User: What chemical problem does this site on a Chitinophagaceae acetyltransferase pose for a nanobody?
Target sequence: MMIVPAIPADYKEITDVWQASVKATHHFLPADFTAQWRDQVETVFLPMVQLYCAKDEAGNIVGFVGVAEQKIEMLFLDPDSRGKGIGKQLTEFAIQTLQANAVDVNEQNEQAVGFYLKMGFKQVGRSEKDAQGNDYPILHLSL
Starting nanobody: DVQLQASGGGSVQAGGSLRLSCVASQNDRLLLYAGWYRQVPGSQRERVALIMGDSTSYAGSVEGRFTISRDNAKNSIYLQMNNLKPEDSAVYYCRAGPFRDYWGQGTQVTVSS

Advisor: It mixes greasy and polar groups, so a binder must cover the former without stranding the latter. Target W37, F45 and M48 lie among Q40, E69, E73 and Q132. All structures and binding effects here are calculated, with nothing measured. Numbering runs sequentially along each chain rather than by an antibody scheme, and edits always name binder residues.

User: Is M52Y/R100H better, worse or the same for binding, compared with the start?

Advisor: Worse, by prediction. In CDR2, M52 rests against target W37 and Q40; in CDR3, R100 forms a salt bridge with target E69 and hydrogen-bonds to its backbone. Histidine is shorter and mostly neutral, so it may not replace arginine, but the variant has no reliable pose to check.

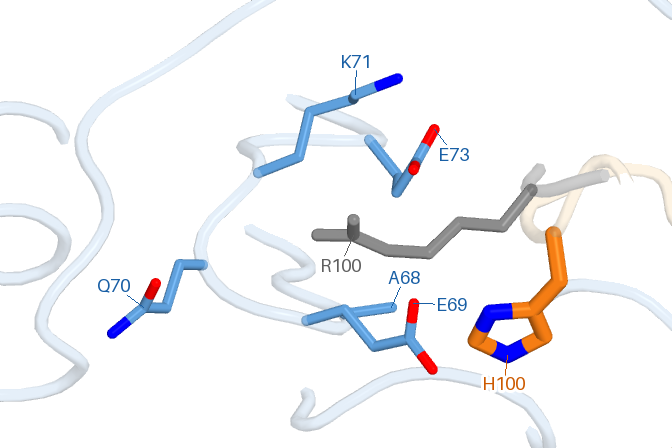
R100H near target E69 and E73, with the old side chain gray, the new one orange and target residues blue. Throughout, dashed lines are the polar contacts of just the one model drawn; the text goes by what most predictions agree on, which may be fewer bonds.

User: Any binding benefit from L30V/Y33F?

Advisor: None; it is a predicted liability. In CDR1, L30 grazes target M48 and Y33 lies against target F45. Phenylalanine keeps the ring and drops the hydroxyl, but the variant's placement is too uncertain to say whether that matters.

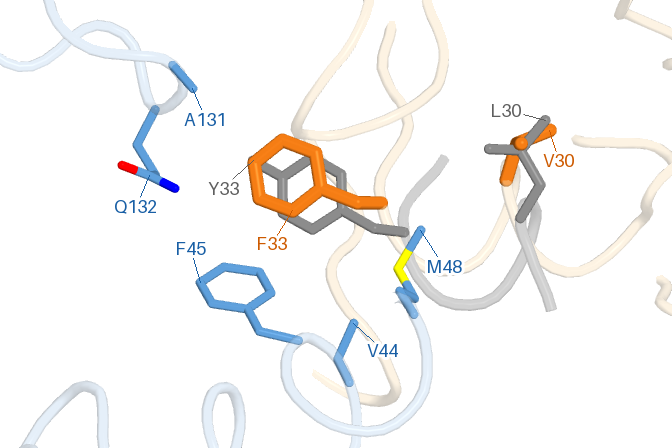
Y33F and L30V near target F45, M48 and Q132.

User: Does M52F/S55F push affinity up or down?

Advisor: Down, in the model. Rigid rings replace the flexible M52, beside target W37 and Q40, and the small S55, which brushes Q40. Crowding is plausible, though no dependable pose emerges.

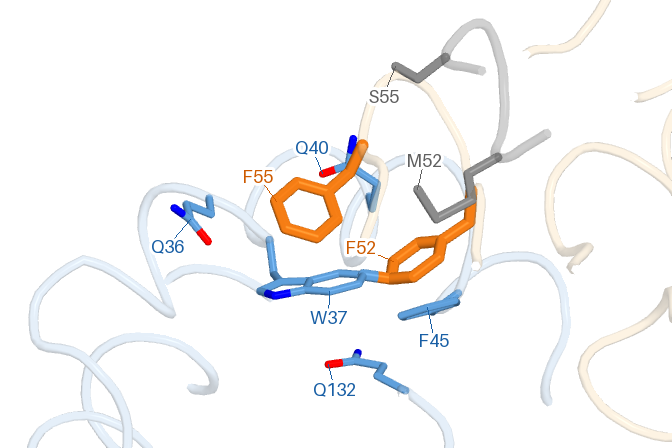
M52F and S55F near target Q36, W37 and Q40.

User: What does L30F/Y33E do to affinity?

Advisor: It is predicted to reduce it. Position 30 gains bulk near target M48, and a charge replaces the ring against target F45. Glutamate seems a poor partner for that greasy surface, but the new contacts cannot be established.

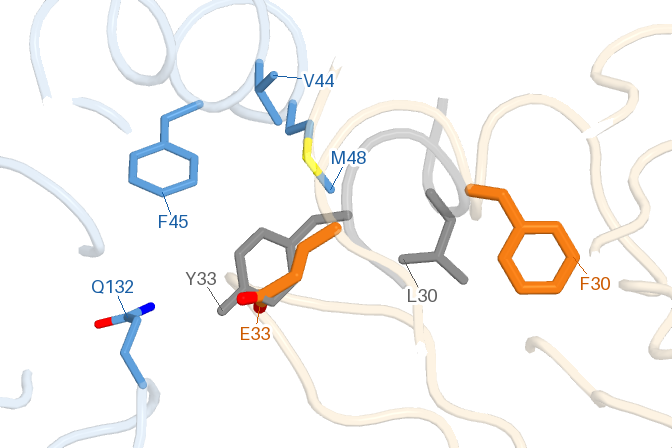
Y33E and L30F, overlaid on the earlier design's pose, near target F45 and M48.

User: Is Y33T/M52I/G53M better, worse or the same?

Advisor: Worse, as computed. It removes the ring beside target F45, branches the side chain at target W37, and adds bulk where G53 skims target V44. With no trustworthy pose, the contacts cannot assign blame.

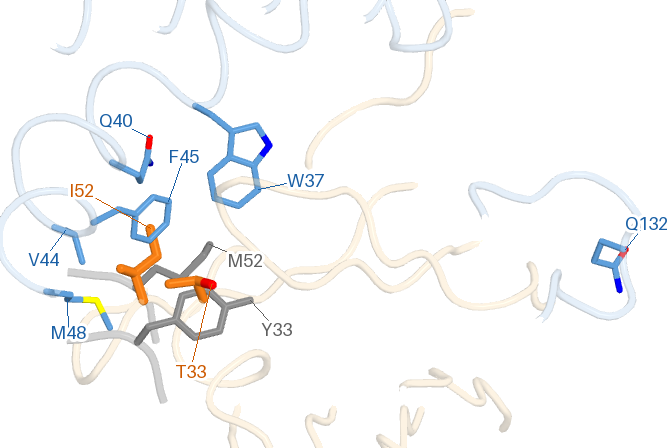
M52I and Y33T near target W37, Q40 and F45.

User: Any benefit from L30H/L32V?

Advisor: No, a loss is expected. Both leucines face target M48, L32 more closely. A polar ring and a shorter side chain might cover it less well, but the pose is unresolved. The start remains the running best.

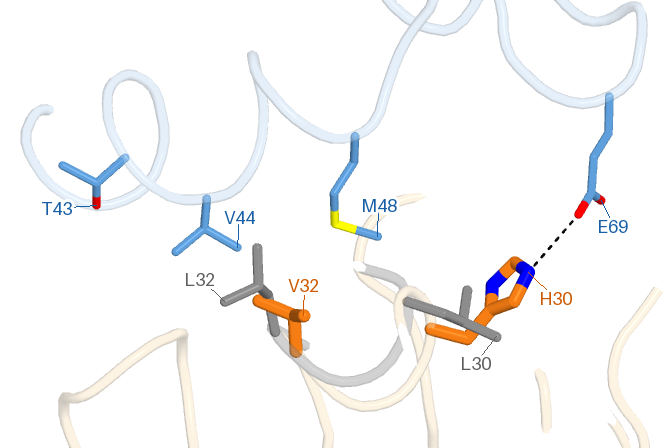
L32V and L30H near target V44 and M48.

User: Does D54S/F99Y move affinity up or down?

Advisor: Up, by prediction. In CDR3, F99 touches target F45, V49 and E73. Tyrosine keeps those contacts, adds M48 and A68, and hydrogen-bonds to the F45 backbone. Its hydroxyl probably anchors the ring. Position 54 has no steady contact before or after, so F99Y is the likelier cause, though it is not tested alone. Both edits enter the running best.

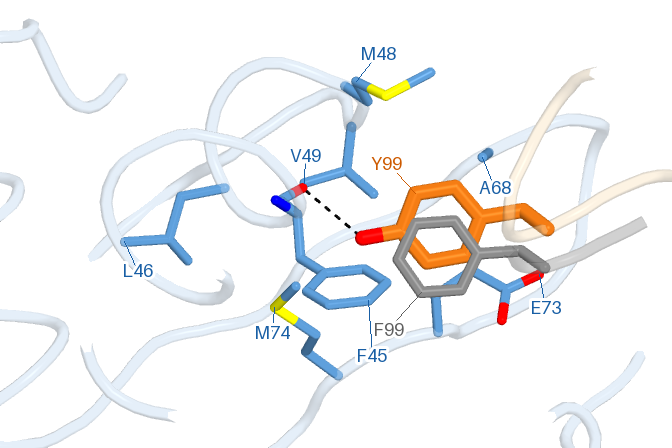
F99Y among target F45, M48, V49, A68 and E73.

User: What does L32M/M52Y/Y99K do to affinity?

Advisor: It reduces predicted affinity sharply, and no reliable pose remains. Lysine might seem suited to target E73, but it gives up the ring and hydroxyl of Y99. L32's light contacts with target T43, V44 and M48 and M52's fit against target W37 may also be disturbed.

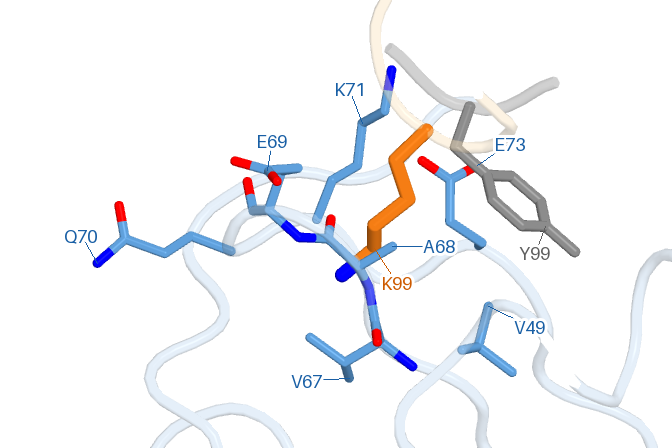
Y99K, overlaid on the earlier design's pose, near target V49, A68 and E73.

User: Is L30V/M52I better, worse or the same as the running best?

Advisor: Better, in the model, and both edits carry forward. I52 keeps target W37 and Q40 and adds V44 and F45, suggesting that a branched hydrocarbon suits this patch. V30 only grazes target M48, as leucine did. Elsewhere, binder L32 settles against target V44 and Y33 hydrogen-bonds to target Q132, while R100 loses its salt bridge. Both edits appeared in earlier losing combinations, so a combination's result need not describe each member.

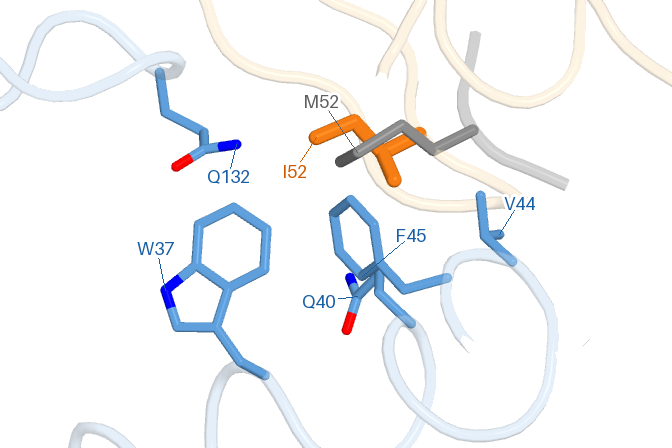
M52I beside target W37, Q40, V44 and F45.

User: Any benefit from L32Y/I52V/S55H?

Advisor: None; the prediction is weaker binding. Y32 keeps leucine's contact with target V44, H55 reaches target W37, and binder R29 gains a hydrogen bond to the target T43 backbone. But the shorter V52 loses target V44, and binder Y99 loses its packing against target F45. Those losses may outweigh the gains.

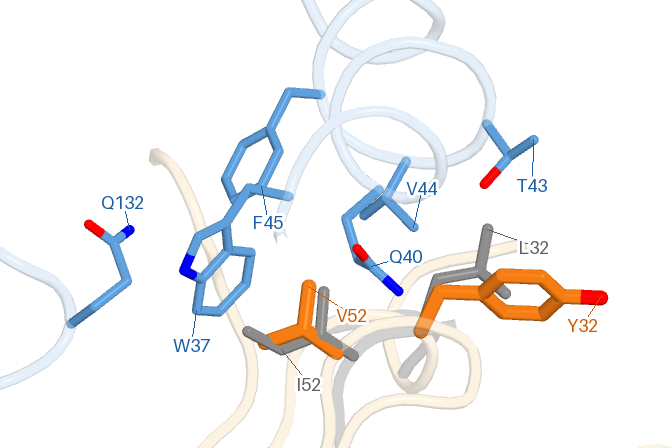
I52V and L32Y near target W37, V44 and F45.

User: Does V30I/Y33M push affinity up or down?

Advisor: Down, as modelled. Position 30 still just brushes target M48. Methionine keeps Y33's contact with target F45 but loses its hydrogen bonds to target Q132 and the A131 backbone. Greasy contact alone seems insufficient here.

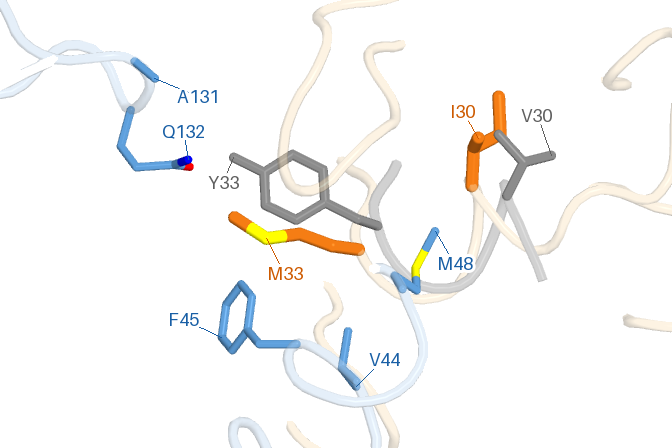
Y33M and V30I near target F45, A131 and Q132.

User: What does Y33V/Y99F do to affinity?

Advisor: It lowers computed affinity greatly. Both new residues still touch target F45, but Y33's hydrogen bonds to target A131 and Q132 vanish, as do Y99's bond to the F45 backbone and its contact with target A68. Binder L32 also slips off target V44. A new bond from binder R95 to the A131 backbone apparently cannot make up for the missing hydroxyls.

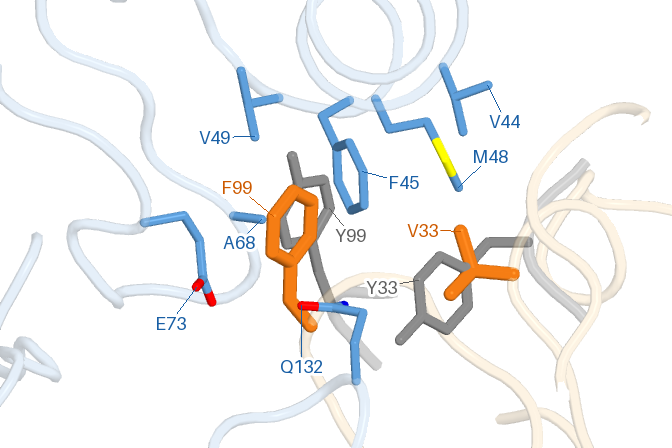
Y99F and Y33V near target F45, A68 and Q132.

User: Is D28T/S55I/R100K better, worse or the same?

Advisor: Better, by prediction, and it becomes the running best. Where serine only brushed target Q40, I55 lies against Q36, W37 and Q40, plausibly extending the nonpolar cover of that helix. K100 touches target E69 as arginine did, and position 28 still makes no steady contact. Binder R29 gains target M48, binder L50 gains target Q132, and S54 hydrogen-bonds to target Q40. S55I is the clearest local change, but is not isolated.

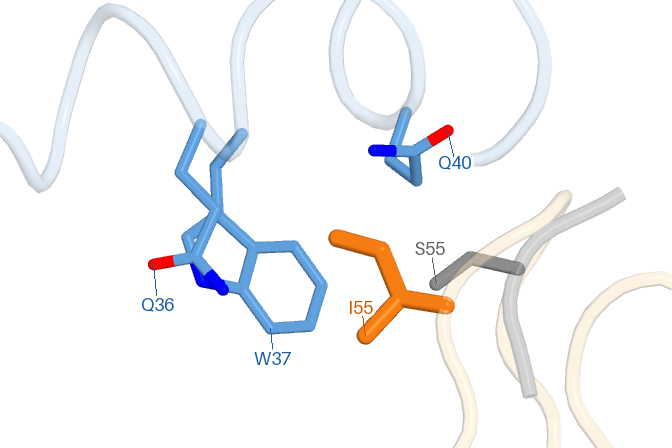
S55I beside target Q36, W37 and Q40.

User: Any benefit from L32M/Y33L/P98A?

Advisor: No, it is a large predicted liability. M32 keeps target V44 and L33 keeps target F45, but the hydrogen bond to target Q132 goes. In CDR3, P98 touches target F45 and M48, whereas alanine reaches only M48. Losing proline may also loosen the loop that carries Y99.

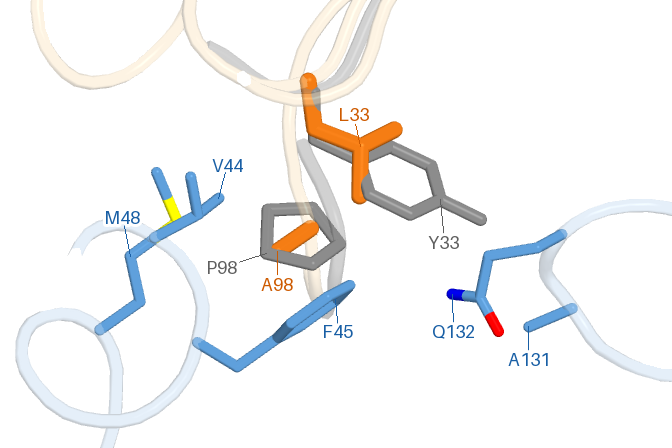
Y33L and P98A near target F45, M48 and Q132.

User: Does L32G/Y33W/P98G send affinity up or down?

Advisor: Far down, in the model, with no dependable pose. The glycines remove side chains touching target V44, F45 and M48 and probably make both loops floppier. Tryptophan is aromatic, but it is bulkier than Y33 and lacks its hydroxyl.

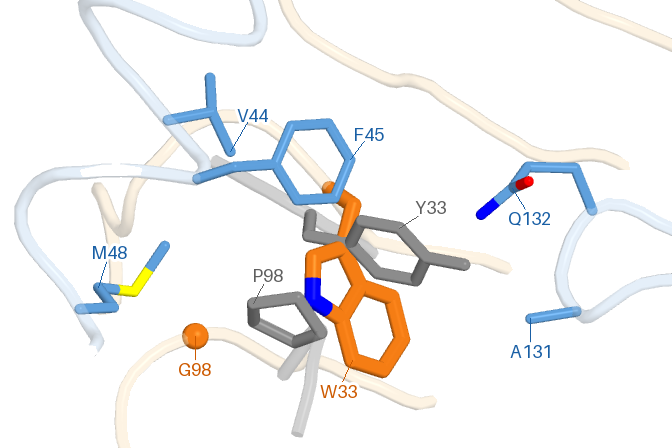
Y33W and P98G, overlaid on the earlier design's pose, near target F45, M48 and Q132.

User: Which design is best overall?

Advisor: The one carrying D28T/L30V/M52I/D54S/S55I/F99Y/R100K. It is predicted to bind far better than the start, and its interface is modelled with confidence.
Final sequence: DVQLQASGGGSVQAGGSLRLSCVASQNTRVLLYAGWYRQVPGSQRERVALIIGSITSYAGSVEGRFTISRDNAKNSIYLQMNNLKPEDSAVYYCRAGPYKDYWGQGTQVTVSS

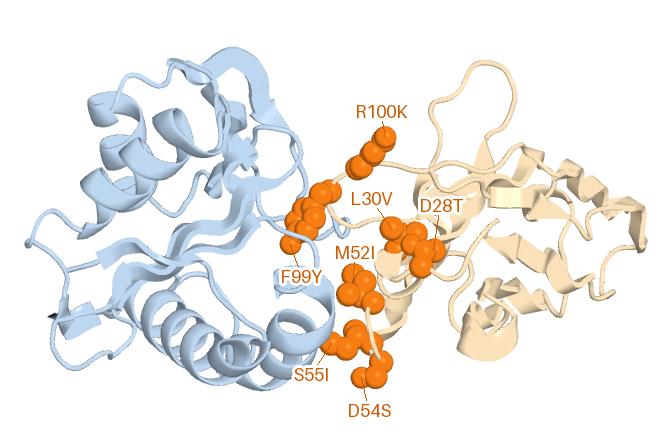
The whole final complex, with the target pale blue, the binder pale orange and side chains that differ from the start as orange spheres.

User: What does this target want from a binder?

Advisor: The predictions favor nonpolar cover around target W37 and F45, held by well-placed hydrogen bonds. They favor tyrosine at binder 33, touching target F45 and bonding to Q132, and at 99, bonding to the F45 backbone while lying against M48, V49, A68 and E73. They favor isoleucine at binder 52 and 55, over target W37 and Q40, with serine at 54 bonding to Q40.

Binder P98 covers target F45 and M48, and L32 covers V44. In support, binder R29 meets target P47 and M48, binder L50 and framework R47 engage target Q132, and K100 touches target E69, where a salt bridge appears dispensable.

The predictions disfavor replacing either tyrosine, putting aromatic rings or the shorter valine at 52, and trimming P98 to alanine or glycine. Every trial combines edits, so each of these preferences is an inference.